The target is thioredoxin from the TACK group of archaea.

Target sequence: MNPDEVGELVRNRDYVVLDCWAPWCAPCHVLGAMLRDLAPKYPEITFARINVQRYPEFQERMEIFGLPTLLAWRKGKLVLRMPGVPDWRTLRSTLDDLVTGE

Starting binder sequence: GLSRREAIRELREIRPEFPRETNALYGALLEEDEALRRAYERALRALGGRSPALEARFERKRQAIFEEAFEKDQRIQARTFARMREVLRRA

Folding the sequences together gives this model.
């Protein structure tokens, strides 16, 4: 997904979770797998991924200083910036909070 | 103590170790997870169908290997930060 497509999702979807990754980043692939497993439990959330190695200007603009970084928007407002790989409990509660507005 | 130039040089030597260690750790986790999934798929074929008990066992094993990896990651981070703090203290 490219930065313009991310912008469109953020404007048009109530809940967007963006997985920021790079091909060399093994932890990124782990987070990607965790999100893929959880996504069916959150039909309200639009899950997307962006390869920041391809879009270094996006990485700089969004101030992504480490990988992976999970970003989340609620109704167009950025409400989460989470670097690193969370454990399962933290990831589930993060997604729960996003859809409940807490 | 260290001069500013010396501190910067030492910090630059510490930073590459973090990506190497974490990539090795999570690379190993990805391999373990794949092996576990293949073993689960073989067990399903031998059983001839799905089983809640077999699925629960797979999920417990998977959670355990992820939790172990997260604990190791925490130790890598703590060691890396301790080394960086020591360089800054000496500067």
């Amino acid at each position: 997904m490219n930065p313009d497509e991310v912008g469109e999702l953020v404007r048009n979807r109530d809940y967007v979770v963006l997985d920021c990754w790079a091909p060399w980043c093994a932890p990124c692939h782990v987070l990607g797998a965790m999100l893929r497993d959880l996504a069916p439990k959150y039909p309200e959330i639009t899950f997307a991924r962006i390869n920041v190695q391809r879009y270094p200007e996006f990485q700089e603009r969004m101030e992504i200083f480490g990988l992976p970084t999970l970003l989340a928007w609620r109704k167009g407002k950025l409400v989460l910036r989470m670097p690193g790989v969370p454990d399962w409990r933290t990831l589930r509660s993060t997604l729960d909070d996003l859809v409940t507005g807490e | 103590g260290l001069s500013r130039r010396e501190a910067i040089r030492e910090l630059r030597e510490i930073r590459p170790e973090f990506p190497r260690e974490t990539n090795a750790l999570y690379g190993a986790l990805l391999e373990e997870d794949e092996a576990l999934r293949r073993a689960y798929e073989r067990a399903l074929r031998a059983l001839g169908g799905r089983s809640p008990a077999l699925e629960a066992r797979f999920e417990r094993k998977r959670q355990a290997i992820f939790e172990e990896a997260f604990e190791k990651d925490q130790r890598i981070q703590a060691r890396t930060f301790a080394r960086m703090r020591e360089v800054l203290r000496r500067a």

All structures and effects on binding described here come from computer modelling, not from measurement.

The first variant is R62K, in the binder's second helix, where R62 forms a salt bridge with target D37. The substitution is predicted to impair binding, and the starting design remains the baseline. The model cannot place this variant on the target with confidence. Lysine keeps the positive charge, so arginine's longer reach or its broad guanidinium group may matter here.

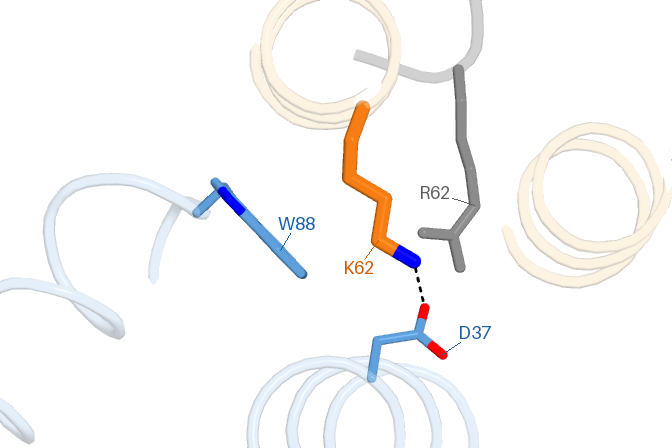
R62K beside target D37 and W88, with the old side chain in gray, the new one in orange and target residues in blue. Only one of the repeated predictions is pictured each time, with dashes for its possible hydrogen bonds; the text follows the consensus of the predictions, so the two can differ.

L29M/F70K alters both helices. Binder L29, in the first, rests against target V30, while F70, in the second, lies on target M34, V85 and D87. Predicted binding is impaired and the pair is dropped. No reliable pose emerges. Putting a flexible, charged lysine on a partly nonpolar patch could be costly, but its effect cannot be separated from that of L29M.

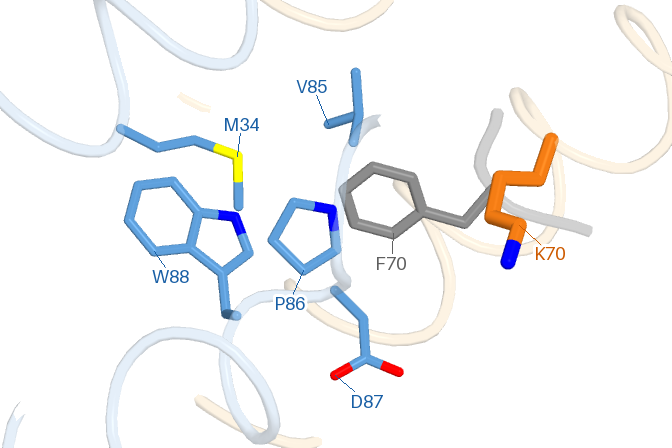
F70K with target M34, V85, P86, D87 and W88.

P19I replaces a proline in the binder's first helix that has no consistent contact with the target. The model predicts a large improvement in binding, and this variant becomes the baseline. I19 just brushes target W24, and binder R15 gains a hydrogen bond to the backbone of target F65. So light a touch seems too little to explain the gain. Proline lacks a backbone NH and can distort a helix, so its removal may also let this segment sit better on the target.

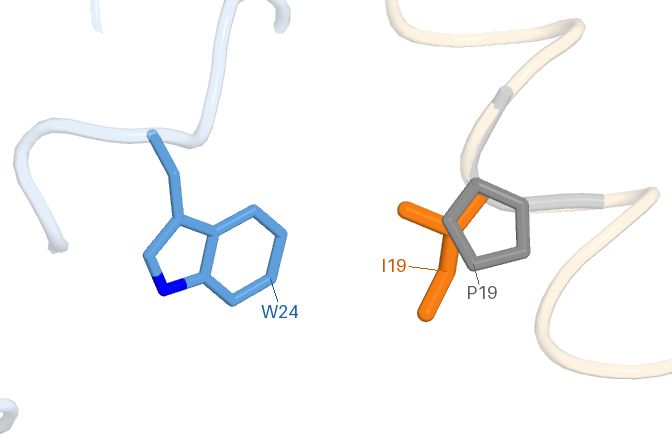
P19I next to target W24.

F66H/F70S exchanges two aromatic residues of the second helix for polar ones. In the baseline, binder F66 nestles against target V30, M34 and W88, and F70 against target M34, P86 and D87. The pair is predicted to impair binding and is not kept.

H66 retains only M34, S70 has no lasting contact, and the binder moves on the target. Binder E59 gains a salt bridge with target K41, but the R15 hydrogen bond disappears. Like charges also approach each other: binder D33 nears target D37, and binder R37 nears target R36. Lost nonpolar packing is a likely cause, though neither substitution can be singled out.

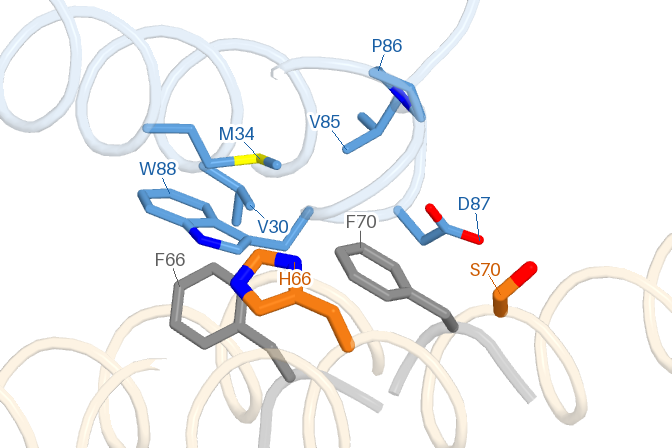
F66H/F70S with target V30, M34, V85, P86, D87 and W88.

N23Q lengthens a first-helix side chain that hydrogen bonds to the backbone of target W24 and A26. Predicted binding is strongly impaired, so N23 stays. The variant has no dependable pose. Glutamine offers the same amide one methylene farther out, which suggests that these backbone partners require asparagine's exact reach.

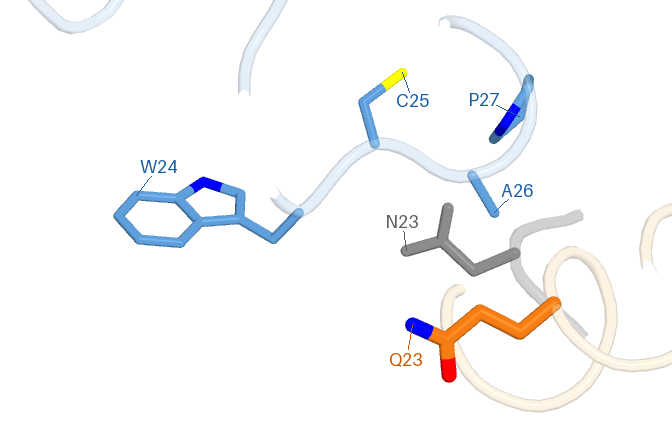
N23Q beside target W24, C25, A26 and P27.

Q77K adds a positive charge in the second helix, at a binder position with no persistent target contact. Predicted binding is essentially unchanged, and the baseline stands. K77 finds no regular partner either, which probably explains the indifference.

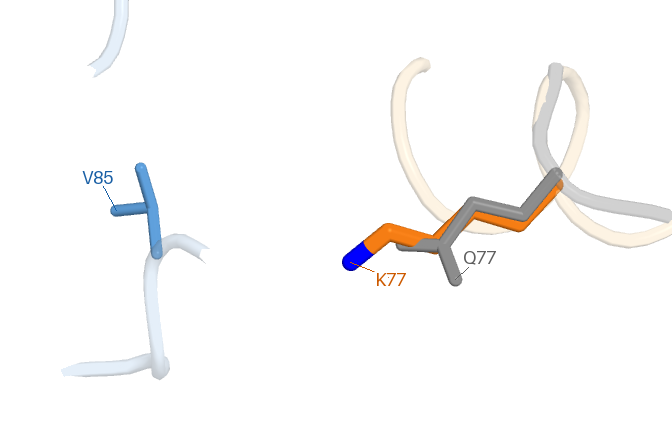
Q77K with target V85.

Q74R/R85L changes two more second-helix residues, neither of which holds a contact with the target. Together they are predicted to improve binding, and both enter the baseline. R74 grazes target D87, while L85 remains out of contact. A positive charge near that aspartate may help, and leucine may suit the helix, but the gain belongs to the pair and the contacts say little about its source.

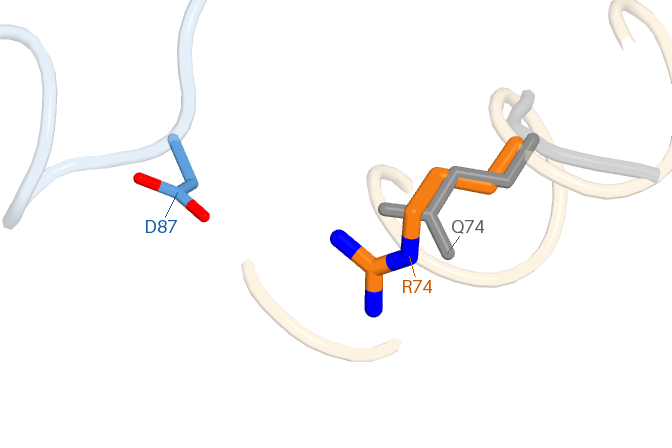
Q74R near target D87.

L29F enlarges the first-helix residue that leans on target V30. The model predicts about the same binding, and L29 is retained. F29 still meets V30, while binder N23 loses its hydrogen bond to the W24 backbone. The ring reaches no additional target residue, so the extra bulk appears to offer little.

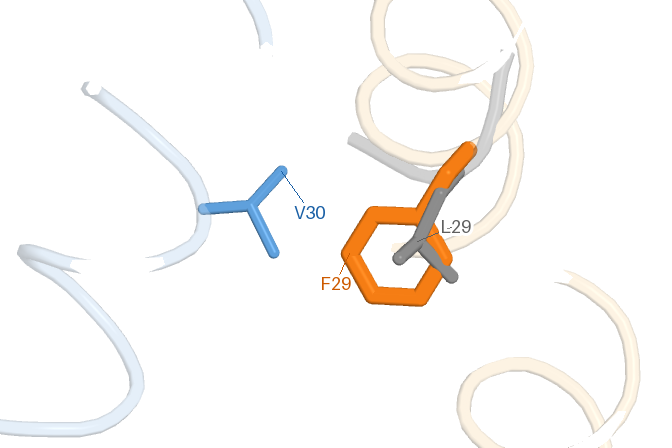
L29F against target V30.

F70H puts a smaller, polar ring in the second helix, where binder F70 now contacts target M34, P86, D87 and W88. Binding is predicted to improve, and H70 is carried forward. The histidine hydrogen bonds to the backbone of target V85 and still sits against P86 and D87. It probably suits this loop because it combines a flat packing surface with a nitrogen that can pair with exposed backbone.

Other contacts rearrange too. Target W88 gains packing from binder D33 and R62, along with a hydrogen bond from D33. Binder R15 loses its bond to target F65, L29 leaves target V30, and L30 leaves target A26. The new arrangement around W88 may contribute to the net gain.

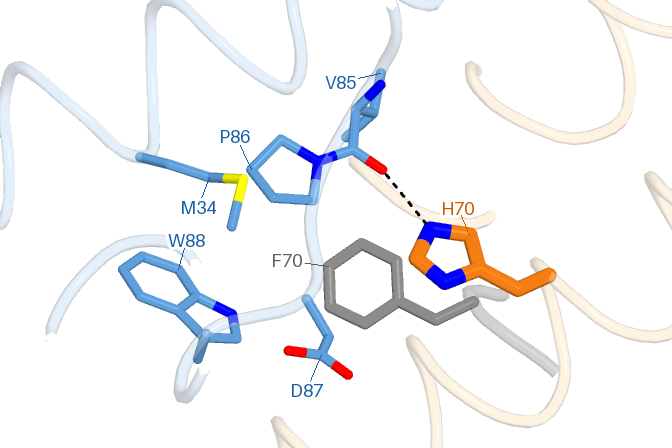
F70H with target M34, V85, P86, D87 and W88.

H70F/E71A restores the phenylalanine and trims its neighbor. Binder H70 holds the V85 backbone bond and touches target P86 and D87, whereas E71 has no stable target contact. This combination is predicted to impair binding, leaving the baseline as it is. F70 lies on target M34 and D87 but cannot make the hydrogen bond, and A71 stays out of contact. Binder L29 and L30 regain target V30 and A26, while D33 and R62 let go of target W88. This largely reverses the previous rearrangement and is consistent with a preference for histidine, although E71A may also contribute.

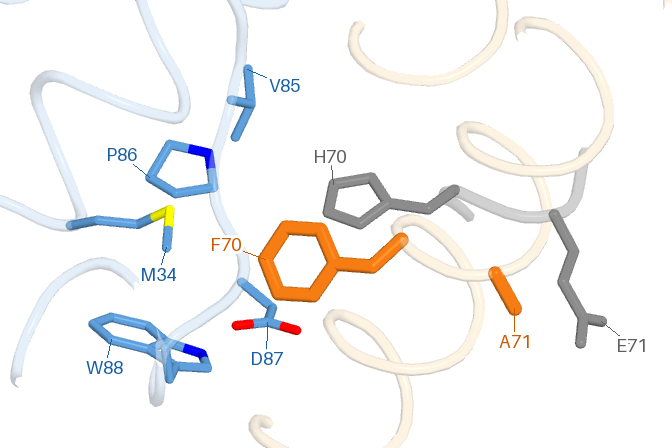
H70F/E71A with target M34, V85, P86, D87 and W88.

I65M changes a second-helix residue that adjoins binder F66 but does not itself engage the target. The predicted effect is to impair binding, so I65 is kept. M65 does not engage the target either, yet binder D33 loses both its hydrogen bond and its packing with target W88. The effect seems indirect, perhaps through altered packing between the binder's helices.

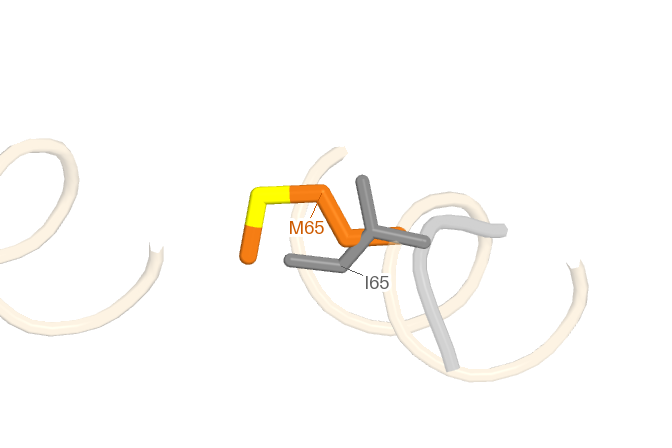
Close-up of I65M, with no target residue near enough to be drawn.

R15K shortens a basic side chain in the first helix. Binder R15 has had no regular target contact since F70H was adopted. The variant is predicted to bind about as well as the baseline and is not taken up. K15 also lacks a partner, so the earlier bond to target F65 appears dispensable in this pose.

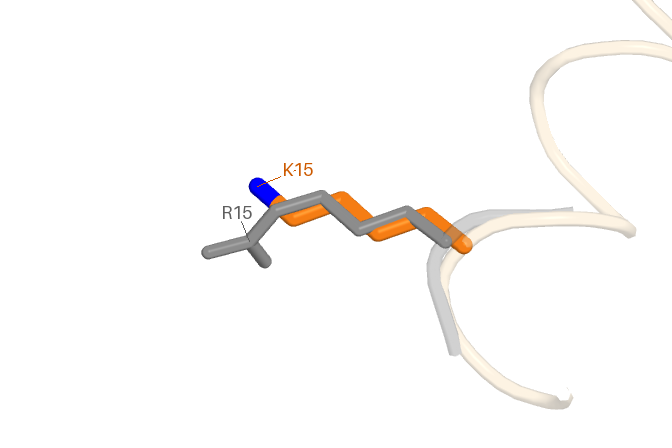
Close-up of R15K, with no target residue close enough to show.

Q63Y places an aromatic ring in the second helix. Binder Q63 hydrogen bonds to target D87 and to the backbone of W88 and R89, and it also lies against D87 and R89. The model predicts impaired binding, and the glutamine stays. Y63 only rests on target W88. Binder D33 loses its hold on W88 and F66 loses target D87, although L29 returns to target V30. An amide can donate and accept hydrogen bonds in a small space, and the bulkier tyrosine probably cannot reproduce that network.

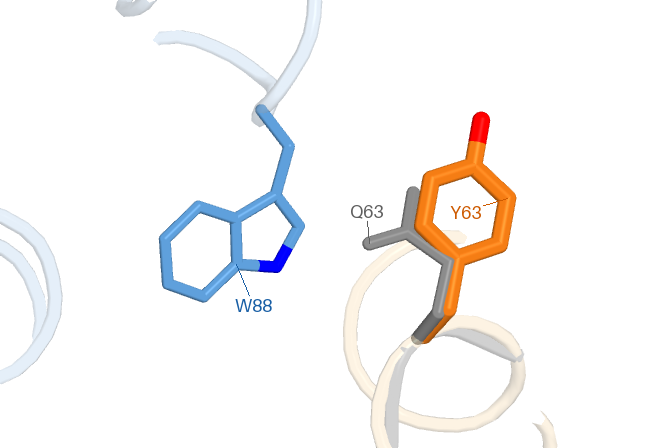
Q63Y near target W88, with the old binder superimposed on the new pose.

R62K is now tested on the current baseline, where binder R62 both pairs with target D37 and lies against target W88. It is predicted to impair binding sharply and is again set aside. K62 preserves both interactions, so its own contacts do not explain the drop. Elsewhere, binder D33 loses W88 and I19 loses target W24, while E59 gains a hydrogen bond and packing with W88 and L29 regains target V30. Both tests suggest that charge alone is insufficient here, and that arginine's shape may help hold the wider interface in place.

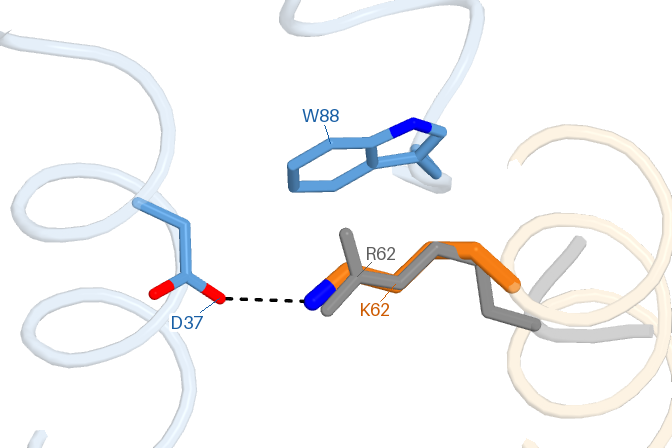
R62K between target D37 and W88.

R50P introduces a proline in the binder loop between the helices, where R50 makes no sustained target contact. Predicted binding hardly moves, and the baseline is retained. P50 also stays clear of the target, and a loop can often accommodate proline more easily than a helix can.

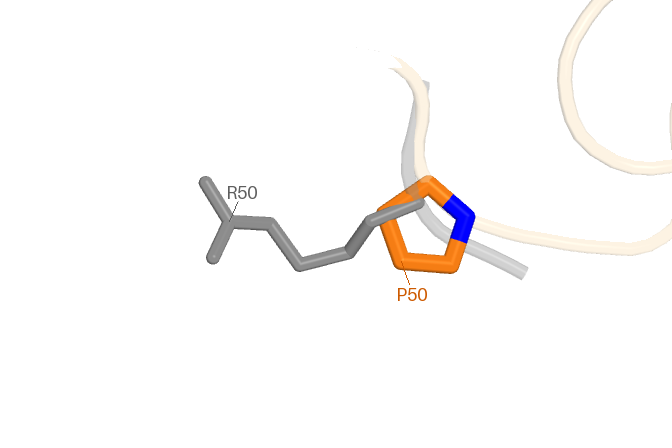
Close-up of R50P, with no target residue within drawing range.

Q77K is repeated on the current baseline, in which binder Q77 still has no settled target contact. Once more the model predicts no appreciable change in binding, and Q77 is kept. The lysine remains unpaired despite the intervening substitutions, suggesting that this position contributes little to the interface.

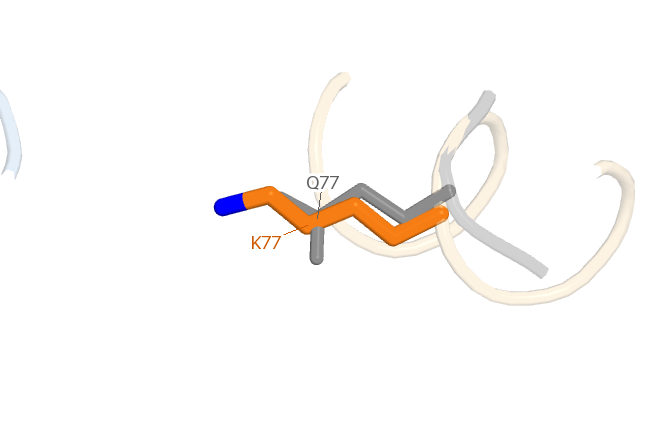
Close-up of Q77K, with no target residue near enough to appear.

The best design overall carries P19I/F70H/Q74R/R85L. It is predicted to bind far better than the starting design, and its interface is modelled with confidence.

Final binder sequence: GLSRREAIRELREIRPEFIRETNALYGALLEEDEALRRAYERALRALGGRSPALEARFERKRQAIFEEAHEKDRRIQARTFARMLEVLRRA

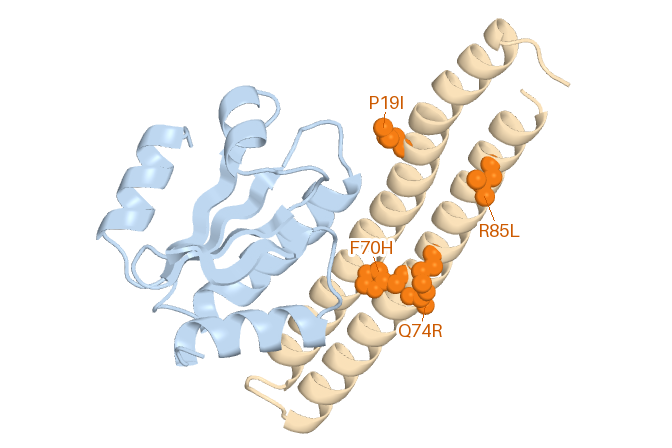
The whole final complex, with the target in pale blue, the binder in pale orange and side chains that differ from the start as orange spheres.

For this target, the predictions favor a nonpolar center bordered by precisely fitted polar groups. Binder Y26, L30 and F66 provide the center, covering target A26, P27, H29, V30, M34 and V85, with F66 also reaching D87 and W88. Y26 and L30 are never varied, so their role is inferred from contacts alone. At one edge, isoleucine is favored over proline at binder position 19, beside target W24, and the short amide of N23 is favored for the backbone of target W24 and A26.

Along target V85 to R89, the predictions favor a small hydrogen-bonding ring at binder position 70 and a glutamine amide at 63. Binder E67 adds a salt bridge with target R89, though it also lies near the like-charged D87. Position 62 favors arginine for target D37 and W88. Binder D33 also holds W88, and every variant that loses this contact is predicted to bind less well. Q74R/R85L is supported only as a pair, while the substitutions tried alone at binder positions 15, 29, 50 and 77 make little difference.

The predictions argue against lengthening N23, putting a bulky ring at 63, or making 66 polar while also removing the ring at 70. They also warn against assuming that conservative swaps are harmless, as both R62K and I65M are predicted to impair binding, the latter without touching the target.